# Side-chain substitutions in a minibinder against a Nocardia tail assembly chaperone

The target was a tail assembly chaperone from Nocardia farcinica, or possibly a single domain of that protein.

Target sequence: MSRNRNRRPRPAGAPEPQDFKPKSPAEREAKGGDTVEVKFRGMTFEVAADPAKWSYWQVTQWLPSNNFANACIGLLGPGQTAKIHMRYPDLTSVGALELFSELFMEIAKATGFGNTGNS

Starting design, a minibinder of 70 residues: SEEAEDIFLLFRLRVLLSLARVAVEKRSSRIRAFVRQMKRRMRRRAARRPEETRRQAEALIRRIERVLAQ

Here is the predicted structure of the unmutated complex.
Amino acid sequence: MSRNRNRRPRPAGAPEPQDFKPKSPAEREAKGGDTVEVKFRGMTFEVAADPAKWSYWQVTQWLPSNNFANACIGLLGPGQTAKIHMRYPDLTSVGALELFSELFMEIAKATGFGNTGNS
Amino acid sequence: SEEAEDIFLLFRLRVLLSLARVAVEKRSSRIRAFVRQMKRRMRRRAARRPEETRRQAEALIRRIERVLAQ
């Protein structure tokens, strides 16, 4: 009996099964558990804290060519990117350019990407 | 190593140039302000680096300034 007509959305502390979620590329590359929290348009994301350790193939190769969408998707991974998809299901190509450039700016602030104290 | 540090500094300036172009294209005052702030910080850091790095950094900073002037 997998159906229940009277279900209530009461996830009172029930843990989500993490072993069914694939790890994002950014999570795999941030293997030491070092992440920072980034708040953006009411959403919260976890991003690898040390930009020097960001994956070249998934993240940093995109940055000089203005492809902030691919860079951010690489940093977030599919699970966290899904939050943006759910929030903006009708996101246009022009809207994505604006959104992801602003998101990268917030990531850069949180990780100190442009900061001299960031090695 | 100091060589890796200099390579990363120049890379970050290339990313900043890329972001400056987006700021102008989208007419985003928030991104433009961020680019100006980061440009100033990176100029200060570059000033303490070897001559070759300083020369390359200043070239990138001038390009950023030209973009922001549009």
């Amino acid at each position: 009996m997998s159906r229940n007509r009277n279900r209530r959305p009461r996830p009172a502390g029930a843990p989500e099964p993490q072993d069914f979620k694939p790890k994002s590329p950014a999570e795999r590359e941030a293997k030491g558990g070092d992440t920072v929290e980034v708040k953006f348009r009411g959403m919260t994301f976890e991003v690898a804290a040390d930009p020097a350790k960001w994956s070249y193939w998934q993240v940093t190769q995109w940055l000089p060519s203005n492809n902030f969408a691919n860079a951010c998707i690489g940093l977030l991974g599919p699970g966290q990117t899904a939050k943006i998809h759910m929030r903006y299901p009708d996101l246009t190509s022009v809207g994505a350019l604006e959104l992801f450039s602003e998101l990268f700016m917030e990531i850069a602030k949180a990780t100190g990407f442009g900061n001299t104290g960031n090695s | 190593s100091e060589e890796a540090e200099d390579i990363f500094l120049l890379f970050r300036l290339r990313v900043l140039l890329s972001l400056a172009r987006v700021a102008v294209e989208k007419r985003s005052s928030r991104i433009r302000a961020f680019v100006r702030q980061m440009k100033r910080r990176m100029r200060r850091r570059a000033a303490r680096r070897p001559e070759e790095t300083r020369r390359q950094a200043e070239a990138l900073i001038r390009r950023i300034e030209r973009v922001l002037a549009q």

The site was mostly helical. It included the hydrophobic target residues L63, F68, L97, F104, M105 and F113, the charged E98, E102 and K109, and loop segments at P64, N66 and T116 to S119. The starting binder met it with residues 8 to 26 of its first helix and residues 30 to 45 of its second.

All structures and binding outcomes described here were predicted by a model, and none was measured. Each mutant was made from, and compared with, the best design at that point, called the working design.

## R12F and M38Q

The mutant carrying R12F and M38Q ranked about level with the starting design and was not kept. In the first helix, F12 retained the arginine's packing against target F113 and also reached G114. In the second, Q38 lost the methionine's contact with that glycine. The effects may have cancelled, or both may have been small.

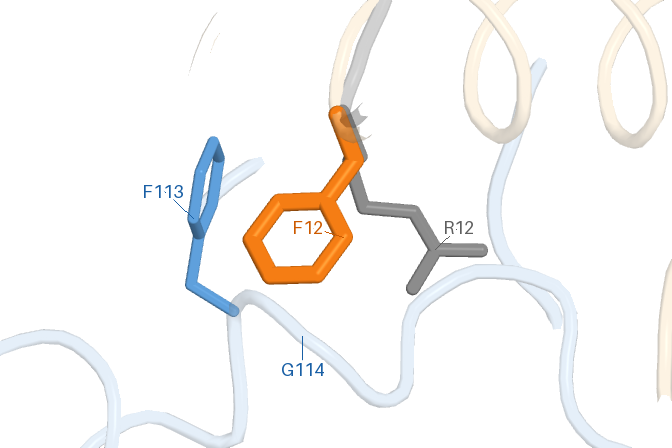
R12F near target F113 and G114, with the old binder laid onto the new pose, the old side chain gray, the new one orange and target residues blue. Only one of the repeated predictions is pictured each time, with dashes for its possible hydrogen bonds; the text goes by what most predictions agree on, which may be fewer bonds.

## L19K

Predicted affinity decreased with L19K. The leucine, in the first helix, had rested against target F68, and the mutant could not be placed reliably. Partly burying a charged amine beside an aromatic ring probably cost more in lost hydration than it returned.

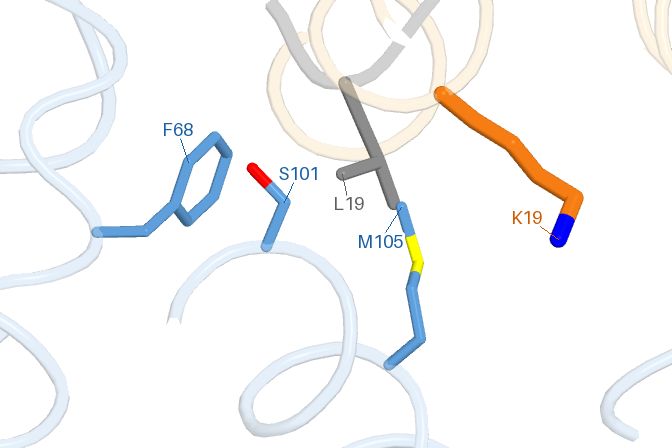
L19K with target F68, S101 and M105.

## V15T and R30Y

Together, V15T and R30Y scored below the working design. Binder V15 had sat among target L63, F104 and F113, while R30 had touched target M105 and formed a salt bridge with E106. The mutant's position was uncertain. Threonine resembles valine in shape, but its hydroxyl may have suited those nonpolar neighbours poorly, although either substitution could have been responsible.

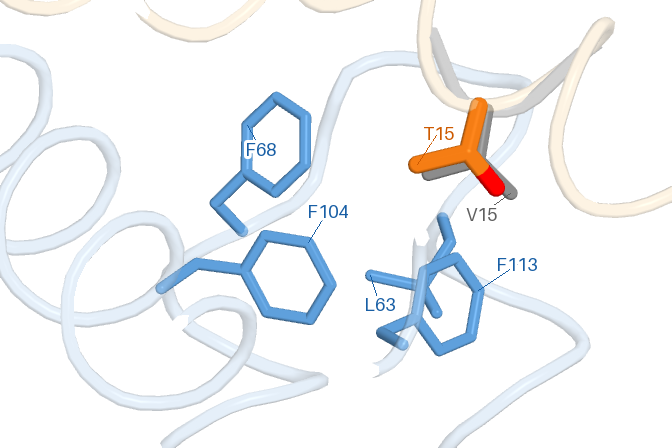
V15T laid onto the earlier pose, among target L63, F68, F104 and F113.

## R30M

R30M alone ranked worse, and no dependable complex emerged. Methionine could not reproduce the arginine's salt bridge to target E106, but it also removed a positive charge close to target K109. These opposing changes left the loss without a clear explanation.

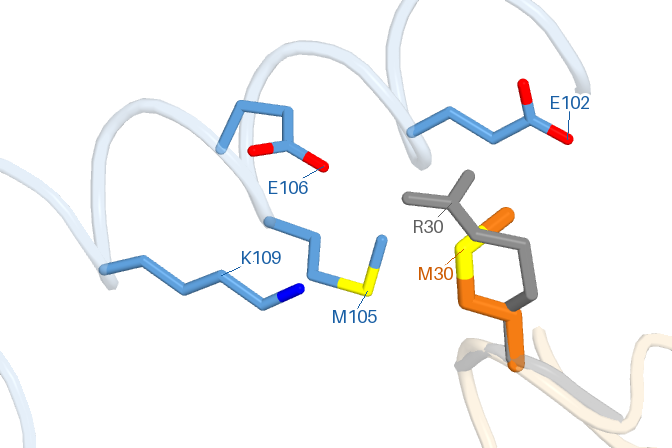
R30M laid onto the earlier pose, beside target M105, E106 and K109.

## V15R

Computed binding went down with V15R. The valine had fitted against target L63, F104 and F113, whereas the mutant found no well-defined placement. Arginine was probably both too long and too polar for this hydrophobic cluster.

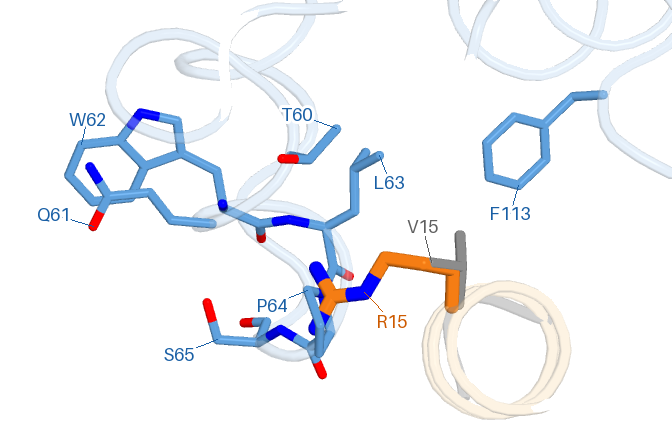
V15R laid onto the earlier pose, near target T60, L63, P64 and F113.

## F8L and F11L

Combining F8L with F11L brought a predicted loss. Early in the first helix, F8 had covered target P51 and A52, and F11 had met target T60, P64 and F113. The new contacts could not be assigned. Leucine preserved hydrophobicity, so the reach or flat face of at least one ring seemed to matter.

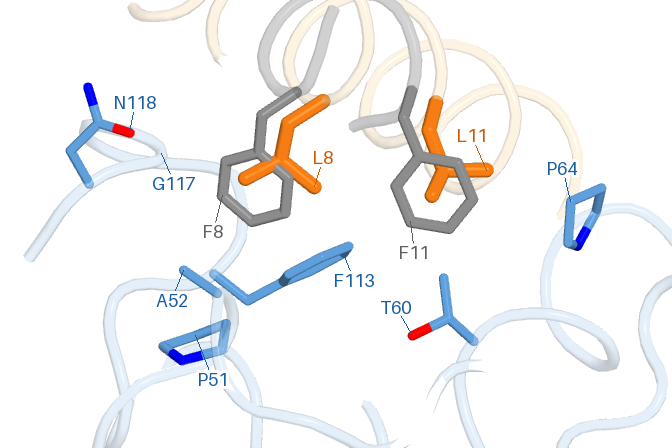
F8L and F11L with target P51, A52, T60, P64 and F113.

## M38W

The M38W mutant scored below the working design and had no trustworthy binding geometry. M38 had lain against target G114, where the lack of a side chain allows a close approach to the backbone. A rigid indole may have fitted there less easily than flexible methionine.

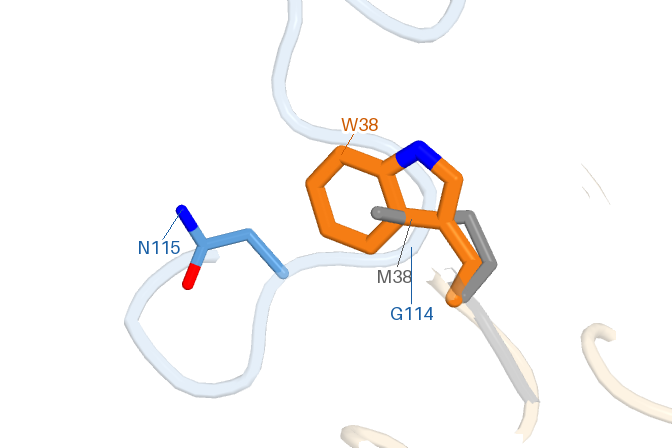
M38W laid onto the earlier pose, next to target G114 and N115.

## K26V

K26V produced a large predicted gain, and this mutant became the working design. Late in the first helix, valine touched the same target residues as lysine had, L97 and E98. The new contacts arose nearby: binder V22 reached target L97 and S101, and binder E25 also met L97.

The lysine had made no salt bridge with target E98 despite their proximity. A compact nonpolar side chain probably suited L97 better and let this end of the helix settle closer.

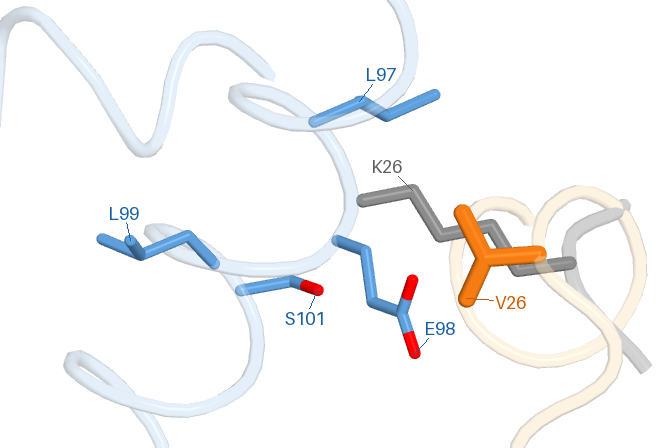
K26V with target L97, E98, L99 and S101.

## V15M and R30W

With V15M and R30W, predicted affinity decreased sharply. No reliable arrangement replaced the packing of V15 against target L63, F104 and F113, or the pairing of R30 with target E106. Methionine's length may have crowded the hydrophobic cluster, but its effect could not be separated from that of the bulky tryptophan.

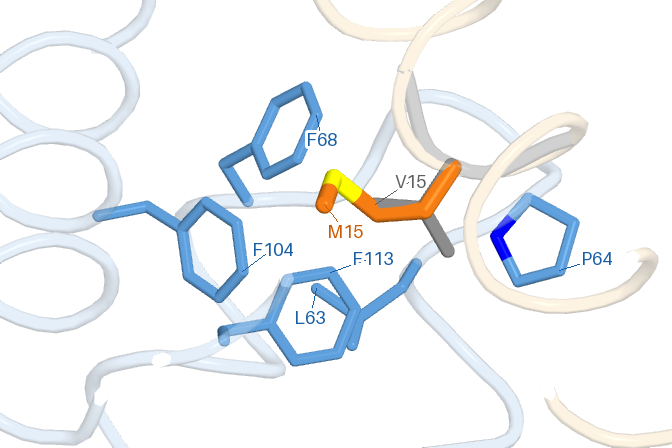
V15M laid onto the earlier pose, among target L63, F68, F104 and F113.

## S18D and E25A

The mutant with S18D and E25A ranked far worse, and its placement was unresolved. In the first helix, S18 had hydrogen-bonded to target N66 and the backbone of L63 and P64, while E25 had leaned on target L97. Ionized aspartate cannot donate a hydrogen bond from its side chain and is costly to bury, which offered one explanation. Shortening residue 25 might also have contributed.

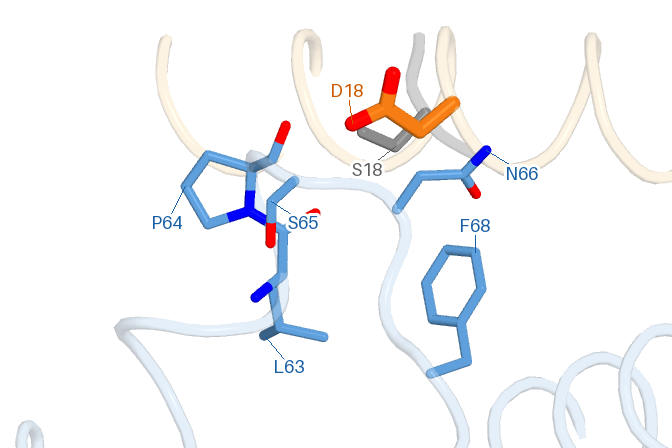
S18D with target L63, P64, N66 and F68.

## F11V and V22Y

Computed binding went down steeply with F11V and V22Y. Binder F11 had contacted target T60 and P64, and V22 had been surrounded by target N66, F68, L97 and S101. The model gave no firm position for the mutant. A gap at residue 11, crowding at residue 22, or both could have disrupted the fit of the first helix.

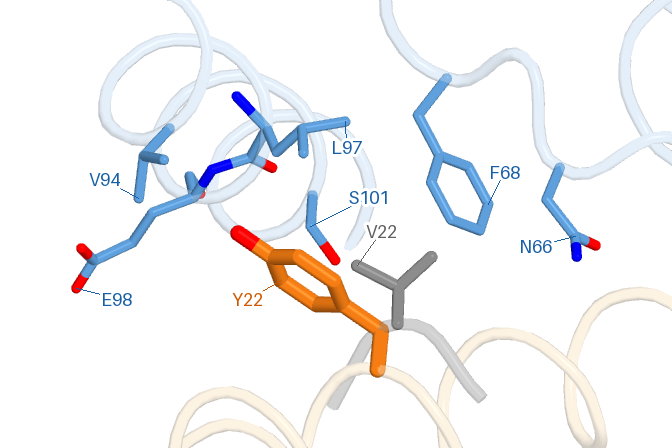
V22Y with target N66, F68, L97 and S101.

## S18A

S18A scored above the working design and was carried forward with K26V. Alanine gave up the serine's hydrogen bonds but stayed against target P64 and N66. Binder F11 gained contacts with target L63 and F113, and binder F8 also reached F113, while binder R30 and I31 lost touch with target M105.

The hydroxyl's bonds may not have repaid the cost of removing it from water. Alanine also favors helices, and its small size may have let the nearby rings pack more closely.

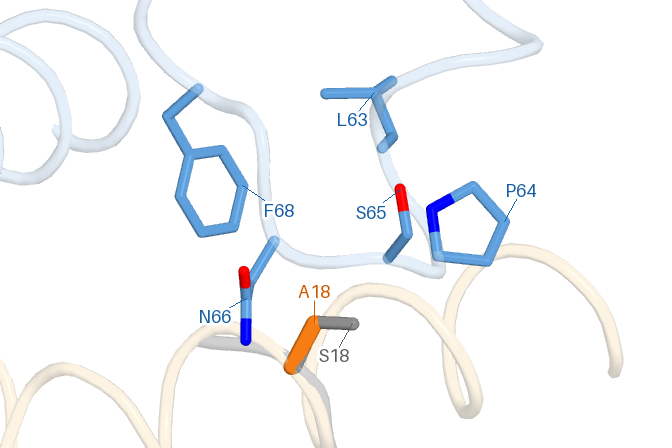
S18A with target L63, P64, N66 and F68.

## F34R

A large predicted loss followed F34R. In the second helix, the phenylalanine had lain across target M105 and K109. Arginine kept M105 and made a salt bridge with target E106, but no longer packed against K109. Binder R30 lost its own bridge to E106, and binder I31 and M38 lost contact with target S101 and G114, respectively. Exchanging one ion pair for another apparently could not compensate for the ring.

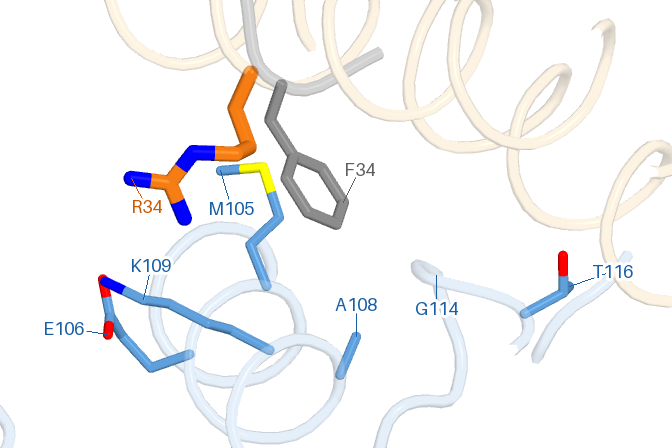
F34R with target M105, E106, A108 and K109.

## A18D and R41K

A18D with R41K scored far below the working design, leaving no credible pose. A18 had fitted against target P64 and N66, and R41, in the second helix, had hydrogen-bonded to the backbone of target N115. Both mutants containing D18 had now fared badly, suggesting that a carboxylate was unwelcome there, although neither tested it alone.

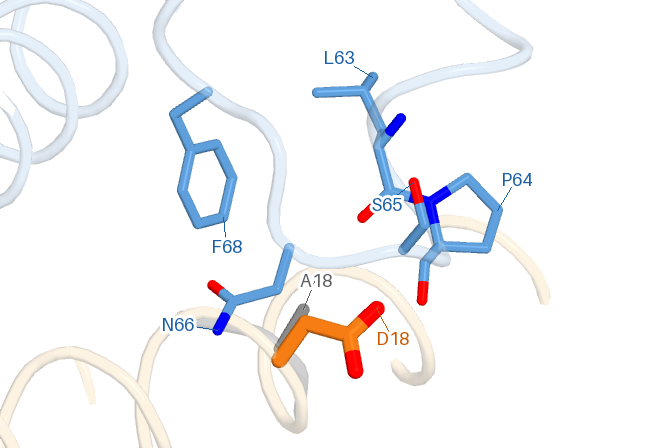
A18D with target L63, P64, N66 and F68.

## D6S

Predicted affinity increased with D6S, which joined the working design. Neither side chain, near the start of the first helix, made a lasting contact with the target. Elsewhere, binder L19 gained target S101, and binder R41 lost its bond to the backbone of target N115. These contacts did not explain the improvement.

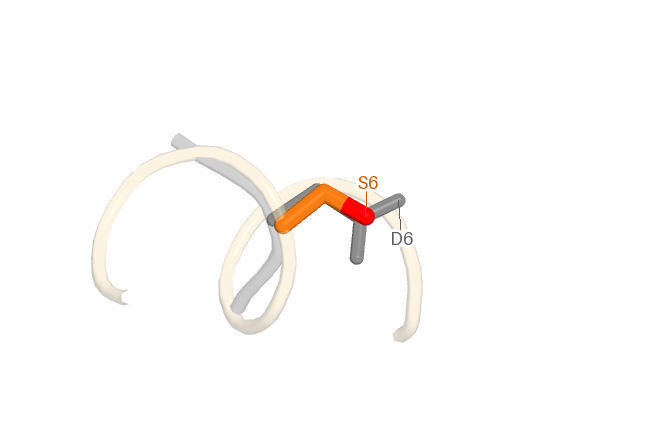
D6S, with no target residue close enough to be drawn.

## L19V and R41Y

The pairing of L19V and R41Y ranked far worse and could not be positioned with confidence. L19 had touched target F68 and S101, whereas R41 had only grazed target G114. Valine's shorter reach and weaker preference for helices made it a plausible cause, without excluding the tyrosine.

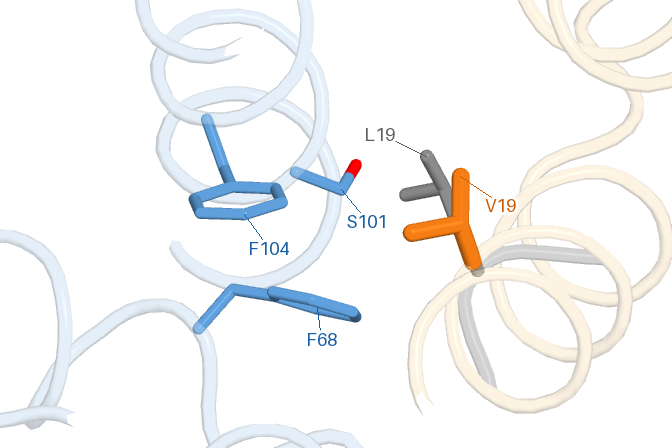
L19V laid onto the earlier pose, near target F68, S101 and F104.

## R12I and R30P

Computed binding went up with R12I and R30P, and both entered the working design. R12 had packed against target F113 and hydrogen-bonded to its backbone and to T116. Isoleucine dropped those bonds and lay against target F113 and G114. Binder F8 left target P51 and gained T116 and G117, binder E5 formed a hydrogen bond with target S119, and binder L19 lost target S101.

P30 kept the contact with target M105, losing both the bridge to E106 and the like-charge approach to K109. Its position at the start of the second helix probably made proline tolerable, since the first turn does not need backbone amide donors.

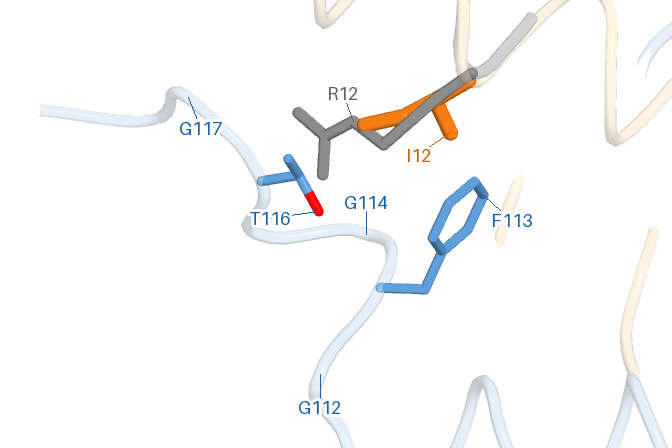
R12I with target F113, G114, T116 and G117.

## F34L

F34L caused a large predicted loss. The ring had spanned target M105, A108 and K109. Leucine kept M105 and K109 but missed A108, while binder M38 gained target F113. Taken with F34R, this suggested that the position needed the breadth of an aromatic ring as well as hydrophobicity.

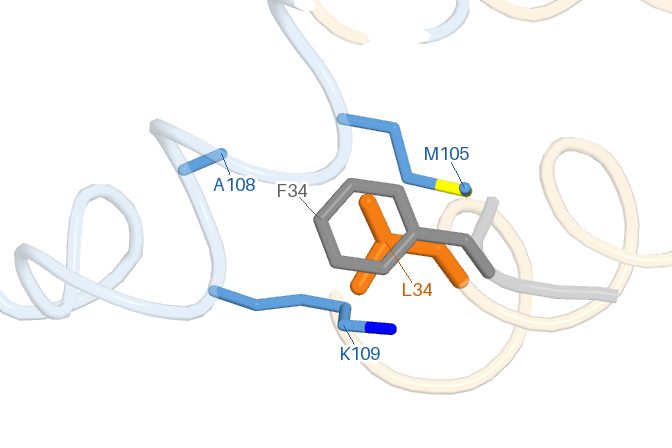
F34L with target M105, A108 and K109.

## P30R

The reversion P30R left predicted affinity essentially unchanged, so proline stayed. Arginine retained target M105 and restored both the salt bridge to E106 and the proximity to K109, which may have offset each other. Because the two residues ranked alike here, R12I was the likely source of the gain when R12I and R30P were introduced together.

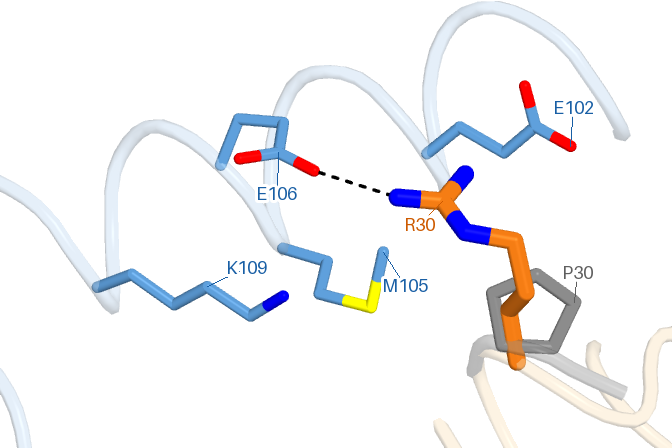
P30R with target M105, E106 and K109.

## The final design and the preferences of the site

The best design carried D6S, R12I, S18A, K26V and R30P. It ranked far better than the start, and its interface was predicted with confidence.

Final sequence: SEEAESIFLLFILRVLLALARVAVEVRSSPIRAFVRQMKRRMRRRAARRPEETRRQAEALIRRIERVLAQ

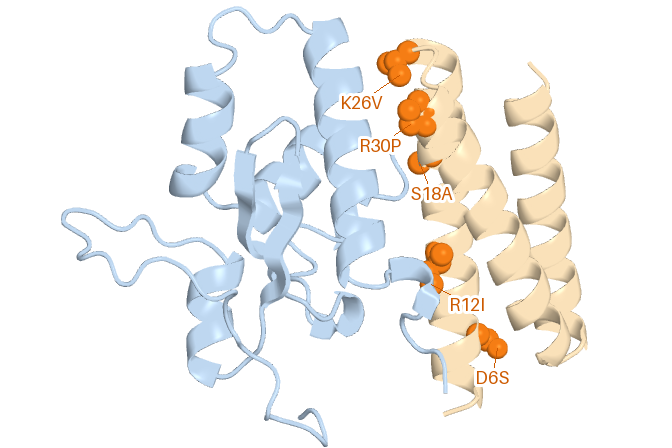
The final complex, with the target pale blue, the binder pale orange and the side chains that differ from the start as orange spheres.

The predictions favored a closely fitted, largely nonpolar face on the binder's first helix. F8 lay against target A52, T116 and G117, while binder F11, I12 and V15 gathered around target F113. Alanine suited position 18 beside target P64 and N66, binder L19 and V22 covered target F68, and valine at 26 suited target L97. On the second helix, the clearest preference was for phenylalanine at 34, across target M105, A108 and K109. Methionine was preferred to tryptophan at binder position 38, and position 30 accepted proline or arginine, though methionine had ranked worse in the starting design. Away from the interface, serine was favored over aspartate at 6.

The predictions disfavored positive charge at binder positions 15, 19 and 34, and replacing the ring at 34 with leucine. Paired substitutions argued more tentatively against aspartate at 18, smaller side chains at 8, 11 and 19, and larger ones at 15 and 22. Overall, computed binding at this site appeared to depend more on nonpolar side chains of fitting size than on additional hydrogen bonds or salt bridges.